# Shaping a minibinder against a GCN5-related N-acetyltransferase

The target was a GCN5-related N-acetyltransferase from Betaproteobacteria, a member of an enzyme family that typically transfers acetyl groups from acetyl-CoA to a substrate. The site spanned helices, strands and loops, mixing hydrophobic side chains with charged and small polar ones.

Target sequence: MLIRSAKPEDAEFIGSIRVAAWQAAYRGFMPDTYLASLDPGANLDELRAALRAENPPFTLRIAETEGQPIAFSILGKPRYNADQSIVELWALNVHPTHWRKGAGQQLVRQVLLDAKEQKFVSVELWCIQGNLAAQRLYEICGFVPNSQVRTTSSLTGYPLHELAYTYAL

The starting minibinder, 85 residues long: SEAEIAELRAMIEDTNREIGYARKHMRAHGDNNDDDNDDDDDDDAFEASSARGWYVPTSAASARRLKRRLLRHRRRLQRRLRALQ

Here is the predicted structure of the unmutated complex.
């Protein structure tokens, strides 16, 4: 498996992987109608523009197997934490056909390497409460819960209860 | 119920943080014309895919669209909260 930086040409793969992963992982956490409405083509021009920028606002990694993108991660500035020494894992999505084959764990390890190389002191992430597969993945990778919670609603109109996890670098 | 009221307040608090994020990006792209009422006619077709995970507005226009969507969402939550009080 190869992990590399994303290119603007990856935008369609990123959109497709995100929708497939969300529809498979978030059944039972998000409304079925919201998940069914997801469009893998949405906002790809903005994503391409961000990937072309001289100073992208994130670090986006692609995992490939046999030349095919199957997963991605996005690392960027925290939304709720003004501490500039902290970075947030915004997204980790593995295409459902490649689950349980180590792609998620390898991407998280690359995220931690990227964060350390960029001189951050910790990585923070938010995980849906009760998503036991994701919680276990992050815990196996060395993330620990830090007792922070939030209730987001702007995506679906319905509450999502999220737990914060932290990895000290 | 008290539990419903508390949950709505938590959702409004989080939405306020998201609005602040969108405003920060508007200012970073040179748009300082900021008004809580500038969004009554919202284009919802854009939003379904702007999952927070990858999303960073790359222009003042996209930051303004995000802010408008969030203000409309907050207004809906505030109406629901008032109905319970």
């Amino acid at each position: 498996m190869l992990i590399r930086s994303a290119k603007p040409e990856d935008a369609e793969f990123i959109g497709s992987i995100r929708v497939a992963a969300w529809q498979a992982a978030y059944r039972g956490f998000m409304p079925d109608t919201y998940l069914a409405s997801l469009d893998p083509g949405a906002n790809l021009d903005e994503l391409r523009a961000a990937l072309r920028a001289e100073n992208p606002p994130f670090t986006l990694r692609i995992a490939e197997t046999e030349g095919q993108p199957i997963a991605f991660s996005i690392l960027g500035k925290p939304r709720y934490n003004a501490d500039q020494s902290i970075v947030e894992l915004w997204a980790l999505n593995v295409h459902p056909t490649h689950w349980r084959k180590g792609a998620g764990q390898q991407l998280v390890r690359q995220v931690l390497l990227d964060a350390k190389e960029q001189k951050f002191v910790s990585v923070e992430l938010w995980c849906i409460q009760g998503n036991l597969a994701a919680q276990r993945l992050y815990e196996i990778c060395g993330f620990v819960p830090n007792s922070q919670v939030r209730t987001t609603s702007s995506l679906t109109g319905y509450p999502l209860h999220e737990l914060a996890y932290t990895y000290a670098l | 119920s008290e539990a419903e009221i508390a949950e709505l307040r938590a959702m409004i608090e989080d939405t306020n943080r998201e609005i602040g994020y969108a405003r920060k990006h508007m200012r970073a792209h040179g748009d300082n014309n900021d008004d809580d009422n500038d969004d009554d006619d919202d284009d919802d077709a854009f939003e379904a895919s702007s999952a927070r995970g990858w999303y960073v507005p790359t222009s003042a226009a996209s930051a303004r669209r995000l802010k408008r969507r969030l203000l409309r969402h907050r207004r809906r939550l505030q109406r629901r909260l008032r109905a319970l009080q």

Every structure here was modeled, and every binding outcome is a prediction drawn from those models, with nothing measured. Each candidate was made from the template, meaning the best design up to that point, and compared with it.

## The binder's loop and first helix

The first candidate carried p.Thr58Phe, and predicted affinity was essentially unchanged. In the binder's loop, Thr58 had only grazed target Glu46 and Ala50. Phenylalanine rested against both, reached target Pro57 and Phe58, and made a backbone hydrogen bond with Glu46. The added contacts did not explain the flat result, and threonine stayed.

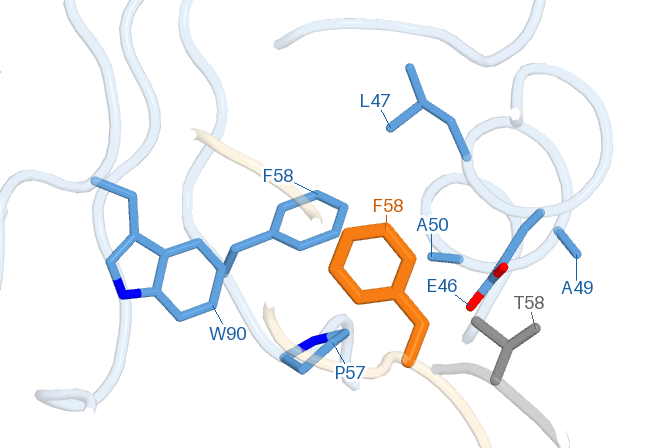
The p.Thr58Phe substitution, with the old side chain in gray, the new one in orange, and target residues including Glu46, Ala50, Pro57 and Phe58 in blue. The close-ups each come from a single predicted structure, whose polar contacts are dashed; the discussion ignores those that don't recur across predictions.

Pairing p.Met11Phe with p.Tyr21Ala decreased predicted affinity sharply. In the binder's first helix, Met11 had lain against target Ser153 and Pro159, and Tyr21 against target Arg79. The candidate could not be placed reliably on the target, so its contacts were unknown. A rigid ring at position 11, the loss of one at position 21, or both could have been responsible.

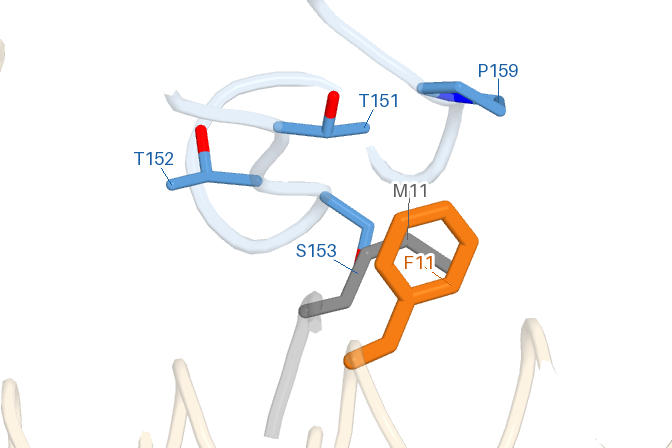
The p.Met11Phe substitution beside target Thr151, Thr152, Ser153 and Pro159.

## Facing the target's helices

With p.Ala51Ile and p.Ser62Lys, predicted affinity increased. Ala51, in the binder's third helix, had touched target Arg18 and Trp22, whereas isoleucine found no consistent partner in this model. In the fourth helix, Ser62 had hydrogen-bonded to target Glu46, and lysine now lay along that glutamate and formed a salt bridge with it. Binder Glu7 also settled against target His161.

A long, positive side chain beside an acidic one was a plausible source of the gain, although neither substitution was tested alone. Both entered the template.

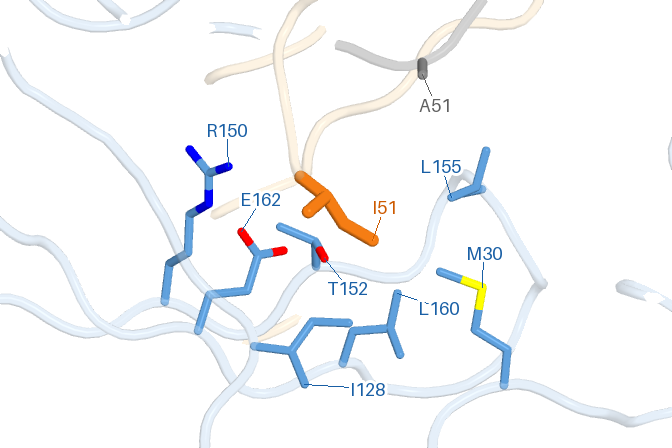
The p.Ala51Ile substitution, with the old binder overlaid on the new pose, near target residues including Arg150, Leu155 and Glu162.

## Along the target's strand and serine loop

The next candidate, p.Asp14Gln, increased predicted affinity. In the binder's first helix, Asp14 had contacted target Thr151 and Thr152. Glutamine kept those neighbors and extended to Arg150 on the same strand. Its longer, neutral side chain probably covered this polar stretch better, even though a nearby arginine might seem to call for an acid. Gln14 was carried forward, in a model where binder Tyr21 also met target Tyr80 and binder Arg52 met target Trp22.

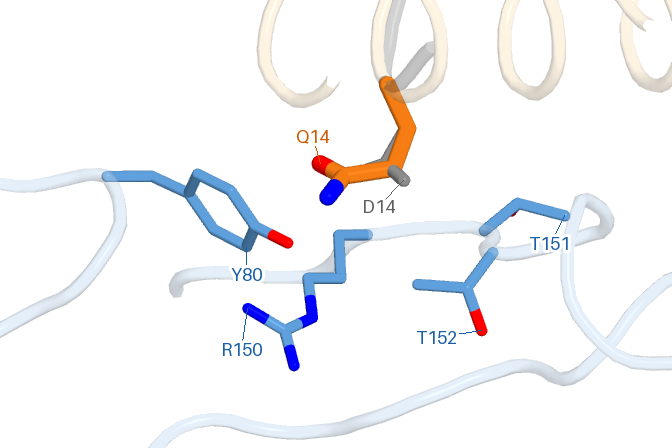
The p.Asp14Gln substitution with target Tyr80, Arg150, Thr151 and Thr152.

Introducing p.Met11Ile caused a large decrease in predicted affinity. The binder's methionine had by now spanned target Thr151, Ser153 and Pro159. Isoleucine lost Ser153, and binder Glu7 stopped resting against target His161. Isoleucine is also hydrophobic, but it is shorter and branches next to the backbone, so it may have been unable to follow the surface as flexible methionine did.

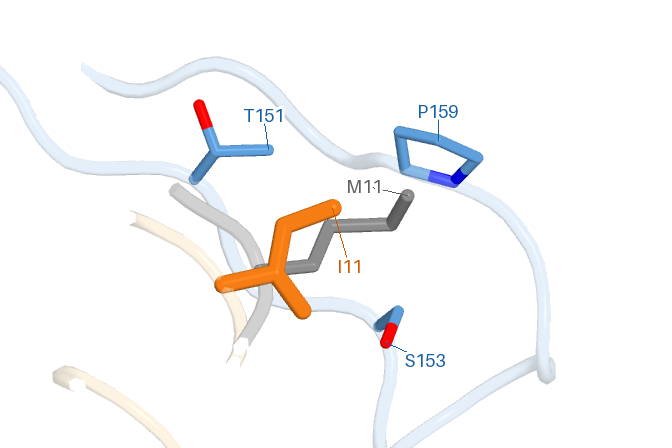
The p.Met11Ile substitution among target Thr151, Ser153 and Pro159.

A candidate combining p.Arg17Gln and p.His73Arg showed a steep decrease in predicted affinity. Arg17, in the binder's first helix, had leaned on target Tyr80. His73, in the fourth, had nestled against target Ser153 and Ser154, hydrogen-bonding to their backbone and to the Ser153 side chain. No dependable bound arrangement emerged. Arginine may have been too long for the histidine's niche, or glutamine too short to cover the tyrosine ring.

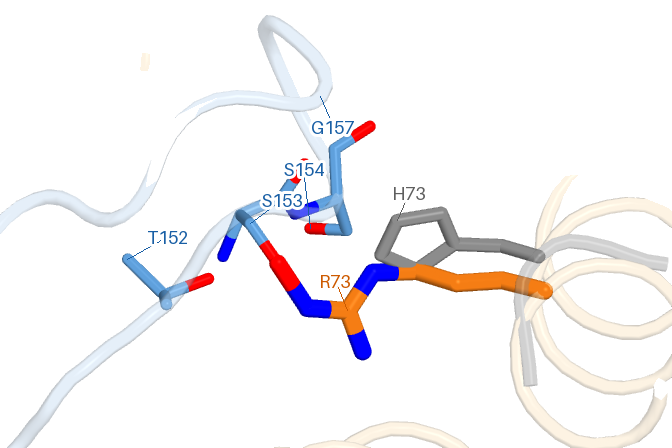
The p.His73Arg substitution beside target Thr152, Ser153, Ser154 and Gly157.

Together, p.His25Gln and p.Arg69Tyr increased predicted affinity. Position 25, in the binder's first helix, had no lasting target contact before or after. In the fourth helix, Arg69 had hydrogen-bonded to the backbone of target Ser154, and tyrosine preserved that bond while adding close contact with the serine. Binder Tyr55 also gained a backbone hydrogen bond with target Arg79.

Tyrosine's combination of a broad ring and a hydroxyl offered the more visible explanation, but an indirect contribution from Gln25 could not be excluded. The template took on both.

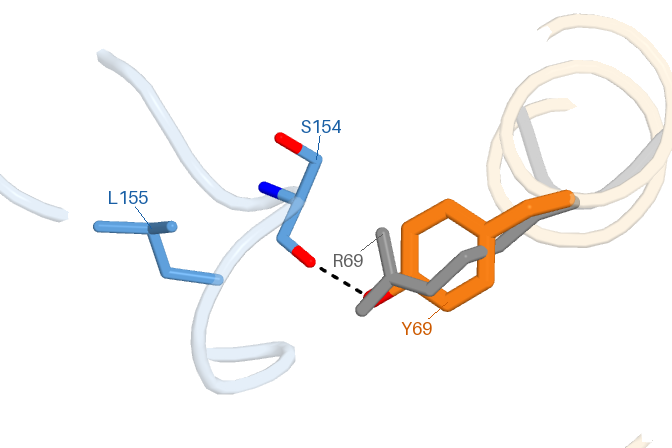
The p.Arg69Tyr substitution next to target Ser154 and Leu155.

When p.Leu70His was combined with p.His73Leu, predicted affinity decreased greatly. In the binder's fourth helix, Leu70 had only brushed target Ser154, while His73 had hydrogen-bonded to target Ser153. The new complex was too uncertain for its contacts to be read. A leucine side chain cannot form hydrogen bonds, which suggested a cost at position 73, though the polar histidine at position 70 might also have contributed.

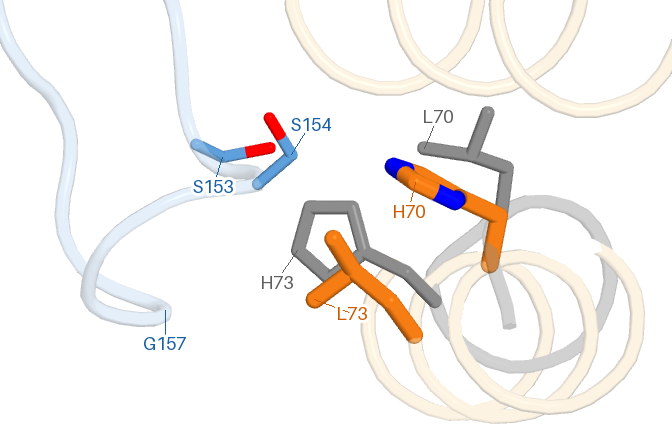
The p.Leu70His and p.His73Leu substitutions with target Ser153, Ser154 and Gly157.

## Around the target's Pro159 and His161

On its own, p.Met11Trp decreased predicted affinity. Tryptophan retained the binder methionine's partners, target Thr151, Ser153 and Pro159. A helical turn away, however, binder Glu7 lost its contacts with target Pro159 and His161, including the hydrogen bond to the histidine. The bulky ring seemed to fit at its neighbor's expense.

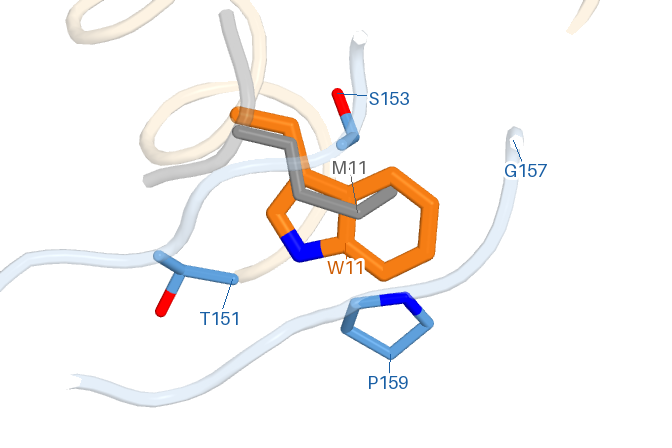
The p.Met11Trp substitution near target Thr151, Ser153, Gly157 and Pro159.

The pair p.Glu7Arg and p.Val56Ile brought a decrease in predicted affinity. In the binder's first helix, arginine still touched target Pro159 and His161 but lacked glutamate's hydrogen bond to the histidine. In the binder's loop, isoleucine kept valine's contacts with target Pro57 and Trp90 and added Phe58. Meanwhile, binder Trp54 lost target Phe58, binder Ser49 lost target Trp22, and a backbone hydrogen bond that binder Ile51 had by then formed with target Arg79 disappeared.

Removing a hydrogen-bond acceptor at position 7 and crowding the loop were both reasonable explanations.

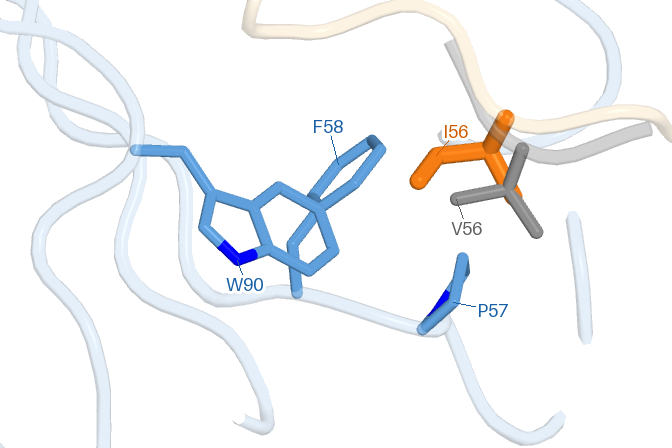
The p.Val56Ile substitution beside target Pro57, Phe58 and Trp90.

For p.Met11Leu with p.Gln14Glu, the decrease in predicted affinity was large. Binder Leu11 kept target Thr151 and Ser153 but exchanged Pro159 for Thr152. Binder Glu14 stayed against target Arg150 and Thr152 but lost Thr151, and its new charge produced no salt bridge. Along the same helix, Glu7 let go of target His161, and Arg17 of target Tyr80.

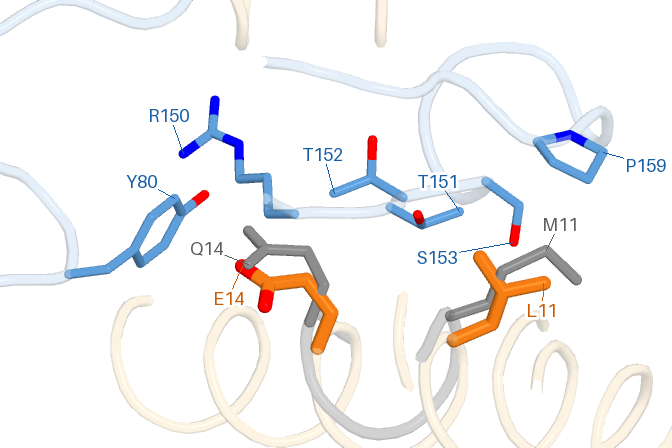
The p.Met11Leu and p.Gln14Glu substitutions with target Tyr80, Arg150 through Ser153, and Pro159.

Tested alone, p.Met11Leu decreased predicted affinity, though less severely. Leucine again traded target Pro159 for Thr152. Binder Glu7, Gln14 and Ser49 lost their close fit with target His161, Arg150 and Trp22, respectively. Methionine's unbranched shape appeared to matter more than hydrophobicity alone. The comparison also suggested that Glu14 had added a penalty of its own, at least alongside Leu11.

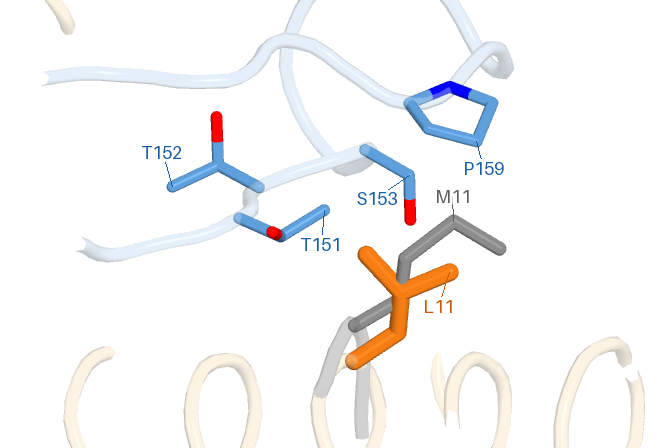
The p.Met11Leu substitution among target Thr151, Thr152, Ser153 and Pro159.

## The target's Tyr80 and serine loop

Combining p.Arg17Gln with p.Leu70Trp decreased predicted affinity substantially. Binder Arg17 had rested on target Tyr80, and binder Leu70 had skimmed target Ser154. The model gave no trustworthy placement for the candidate. Arginine's long chain and flat tip can lie well against an aromatic ring, so shortening it may have hurt, but tryptophan could equally have been too large beside the serine loop.

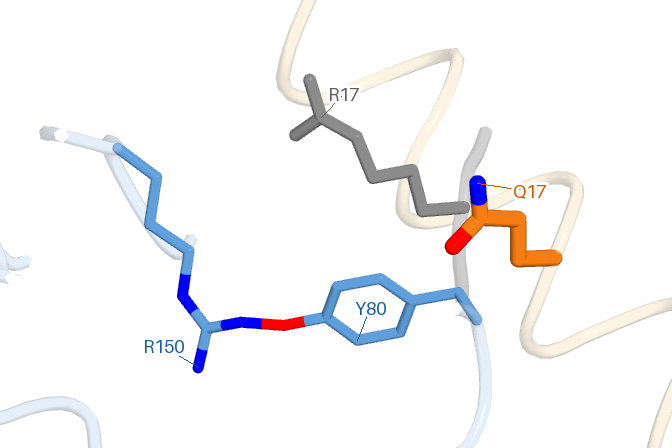
The p.Arg17Gln substitution near target Tyr80 and Arg150.

Next came p.Arg17Tyr with p.His73Val, and predicted affinity decreased sharply. Binder Tyr17 maintained the contact with target Tyr80. Binder Val73 scarcely reached target Ser153 and Ser154 and made none of histidine's hydrogen bonds. Binder Tyr69 also lost its snug contact with Ser154, as did binder Glu7 with target His161. These changes pointed toward the short, nonpolar valine, without clearing Tyr17.

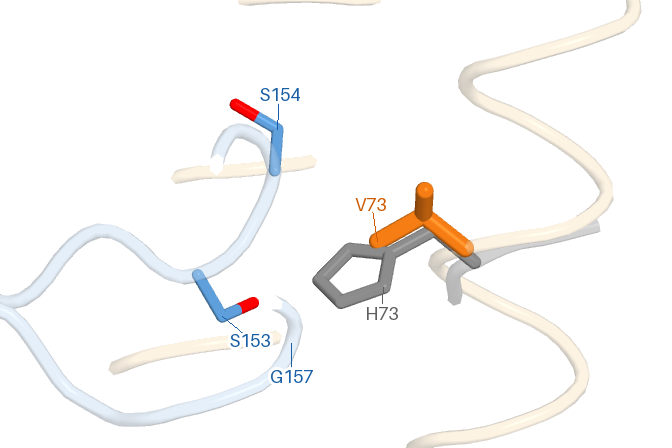
The p.His73Val substitution beside target Ser153, Ser154 and Gly157.

## The hydrophobic pocket and the polar contacts

The candidate bearing p.Trp54Phe and p.His73Arg had greatly decreased predicted affinity. In the binder's loop, Trp54 had sat among target Ile14, Arg18, Asn43, Leu44, Leu47, Phe58 and Ile74, with a hydrogen bond to the Asn43 backbone. Phenylalanine is smaller and lacks tryptophan's ring NH, while arginine replaced the histidine that had bonded to target Ser153. With no reliable bound model, the damage could not be assigned to either site.

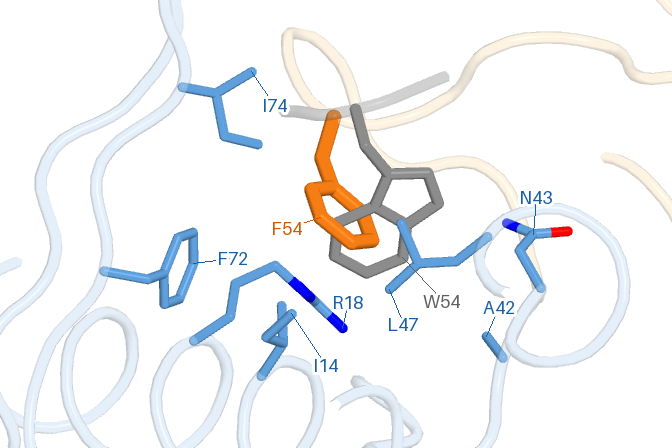
The p.Trp54Phe substitution among target residues including Ile14, Arg18, Asn43, Leu47 and Ile74.

Making p.Gln14Asp and p.His73Met together led to a large decrease in predicted affinity. Binder Asp14 kept target Thr152 and hydrogen-bonded to the backbone of Ser153 and Ser154, but gave up Arg150 and Thr151. Binder Met73 left those serines for target Gly157. Binder Glu18 exchanged its hydrogen bond to Ser154 for one to target Tyr80 and a salt bridge with target Arg79, while binder Glu7 and Met11 no longer lay against target His161 and Thr151, respectively. The new polar bonds apparently could not make up for the arrangement they replaced.

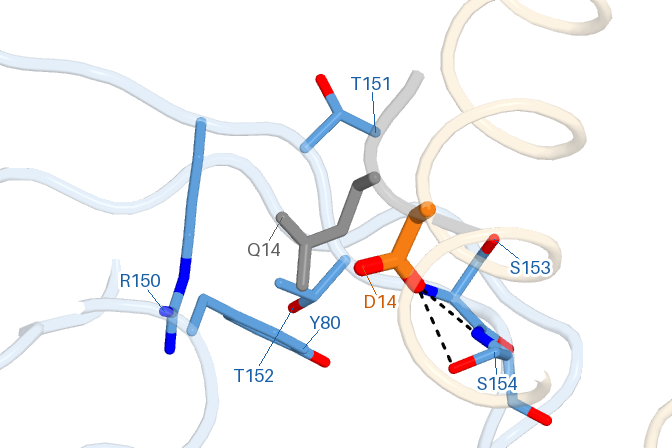
The p.Gln14Asp substitution with target Tyr80 and Arg150 through Ser154.

With p.Ser49Ala, predicted affinity held about steady. In the binder's third helix, Ser49 had hydrogen-bonded to target Arg18 and touched target Trp22. Alanine made only a glancing contact with target Ser154, and binder Trp54 lost target Phe58. The contacts did not explain why these losses cost so little, and the template kept serine.

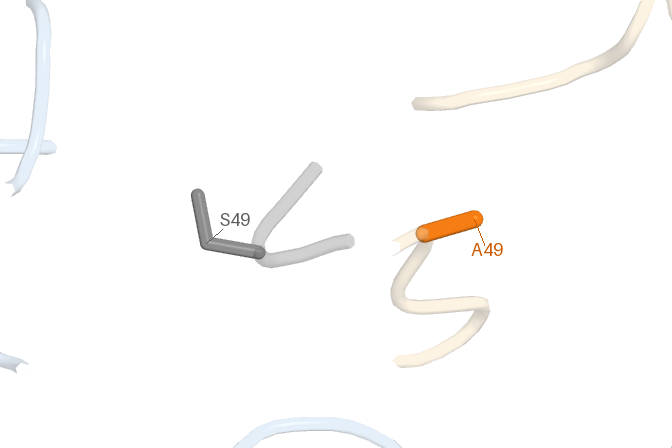
The p.Ser49Ala substitution, with the old binder overlaid on the new pose and no target residue close enough to draw.

## What this target wanted from a binder

The best design carried p.Asp14Gln, p.His25Gln, p.Ala51Ile, p.Ser62Lys and p.Arg69Tyr. Its predicted affinity was far higher than that of the starting design, and its interface was modeled with confidence.

Final sequence: SEAEIAELRAMIEQTNREIGYARKQMRAHGDNNDDDNDDDDDDDAFEASSIRGWYVPTSAAKARRLKRYLLRHRRRLQRRLRALQ

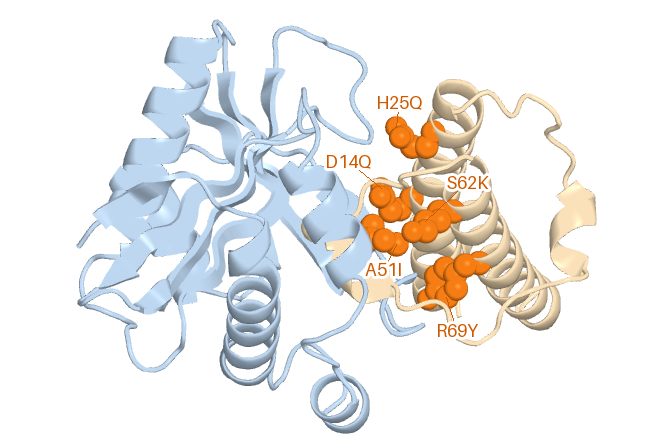
The whole final complex, with the target in pale blue, the binder in pale orange, and side chains that differ from the start as orange spheres.

Along the binder's first helix, the predictions most clearly favored flexible, unbranched Met11 against target Thr151, Ser153 and Pro159, and neutral Gln14 along target Arg150 through Thr152. Paired substitutions gave less direct support for keeping a hydrogen-bond acceptor at binder position 7 for target His161, and the broad side chains of binder Arg17 and Tyr21 near target Tyr80.

In the fourth helix, the favored combination was positive Lys62 opposite target Glu46, with the hydrogen-bonding rings of Tyr69 and His73 against the target's serine loop. In the binder's loop, large aromatic Trp54 occupied a mostly hydrophobic pocket, and compact Val56 met target Pro57 and Trp90. None of these positions was changed alone, so their individual importance remained an inference.

The predictions argued against branched or aromatic replacements for Met11 and against acids at position 14. They also counseled leaving His73 and Arg17 in place, since every candidate that changed either had much lower predicted affinity, though always with another substitution present. Extra contacts, like those of binder Phe58, were not enough by themselves. The models tended to favor side chains that extended the interface while preserving their neighbors' contacts.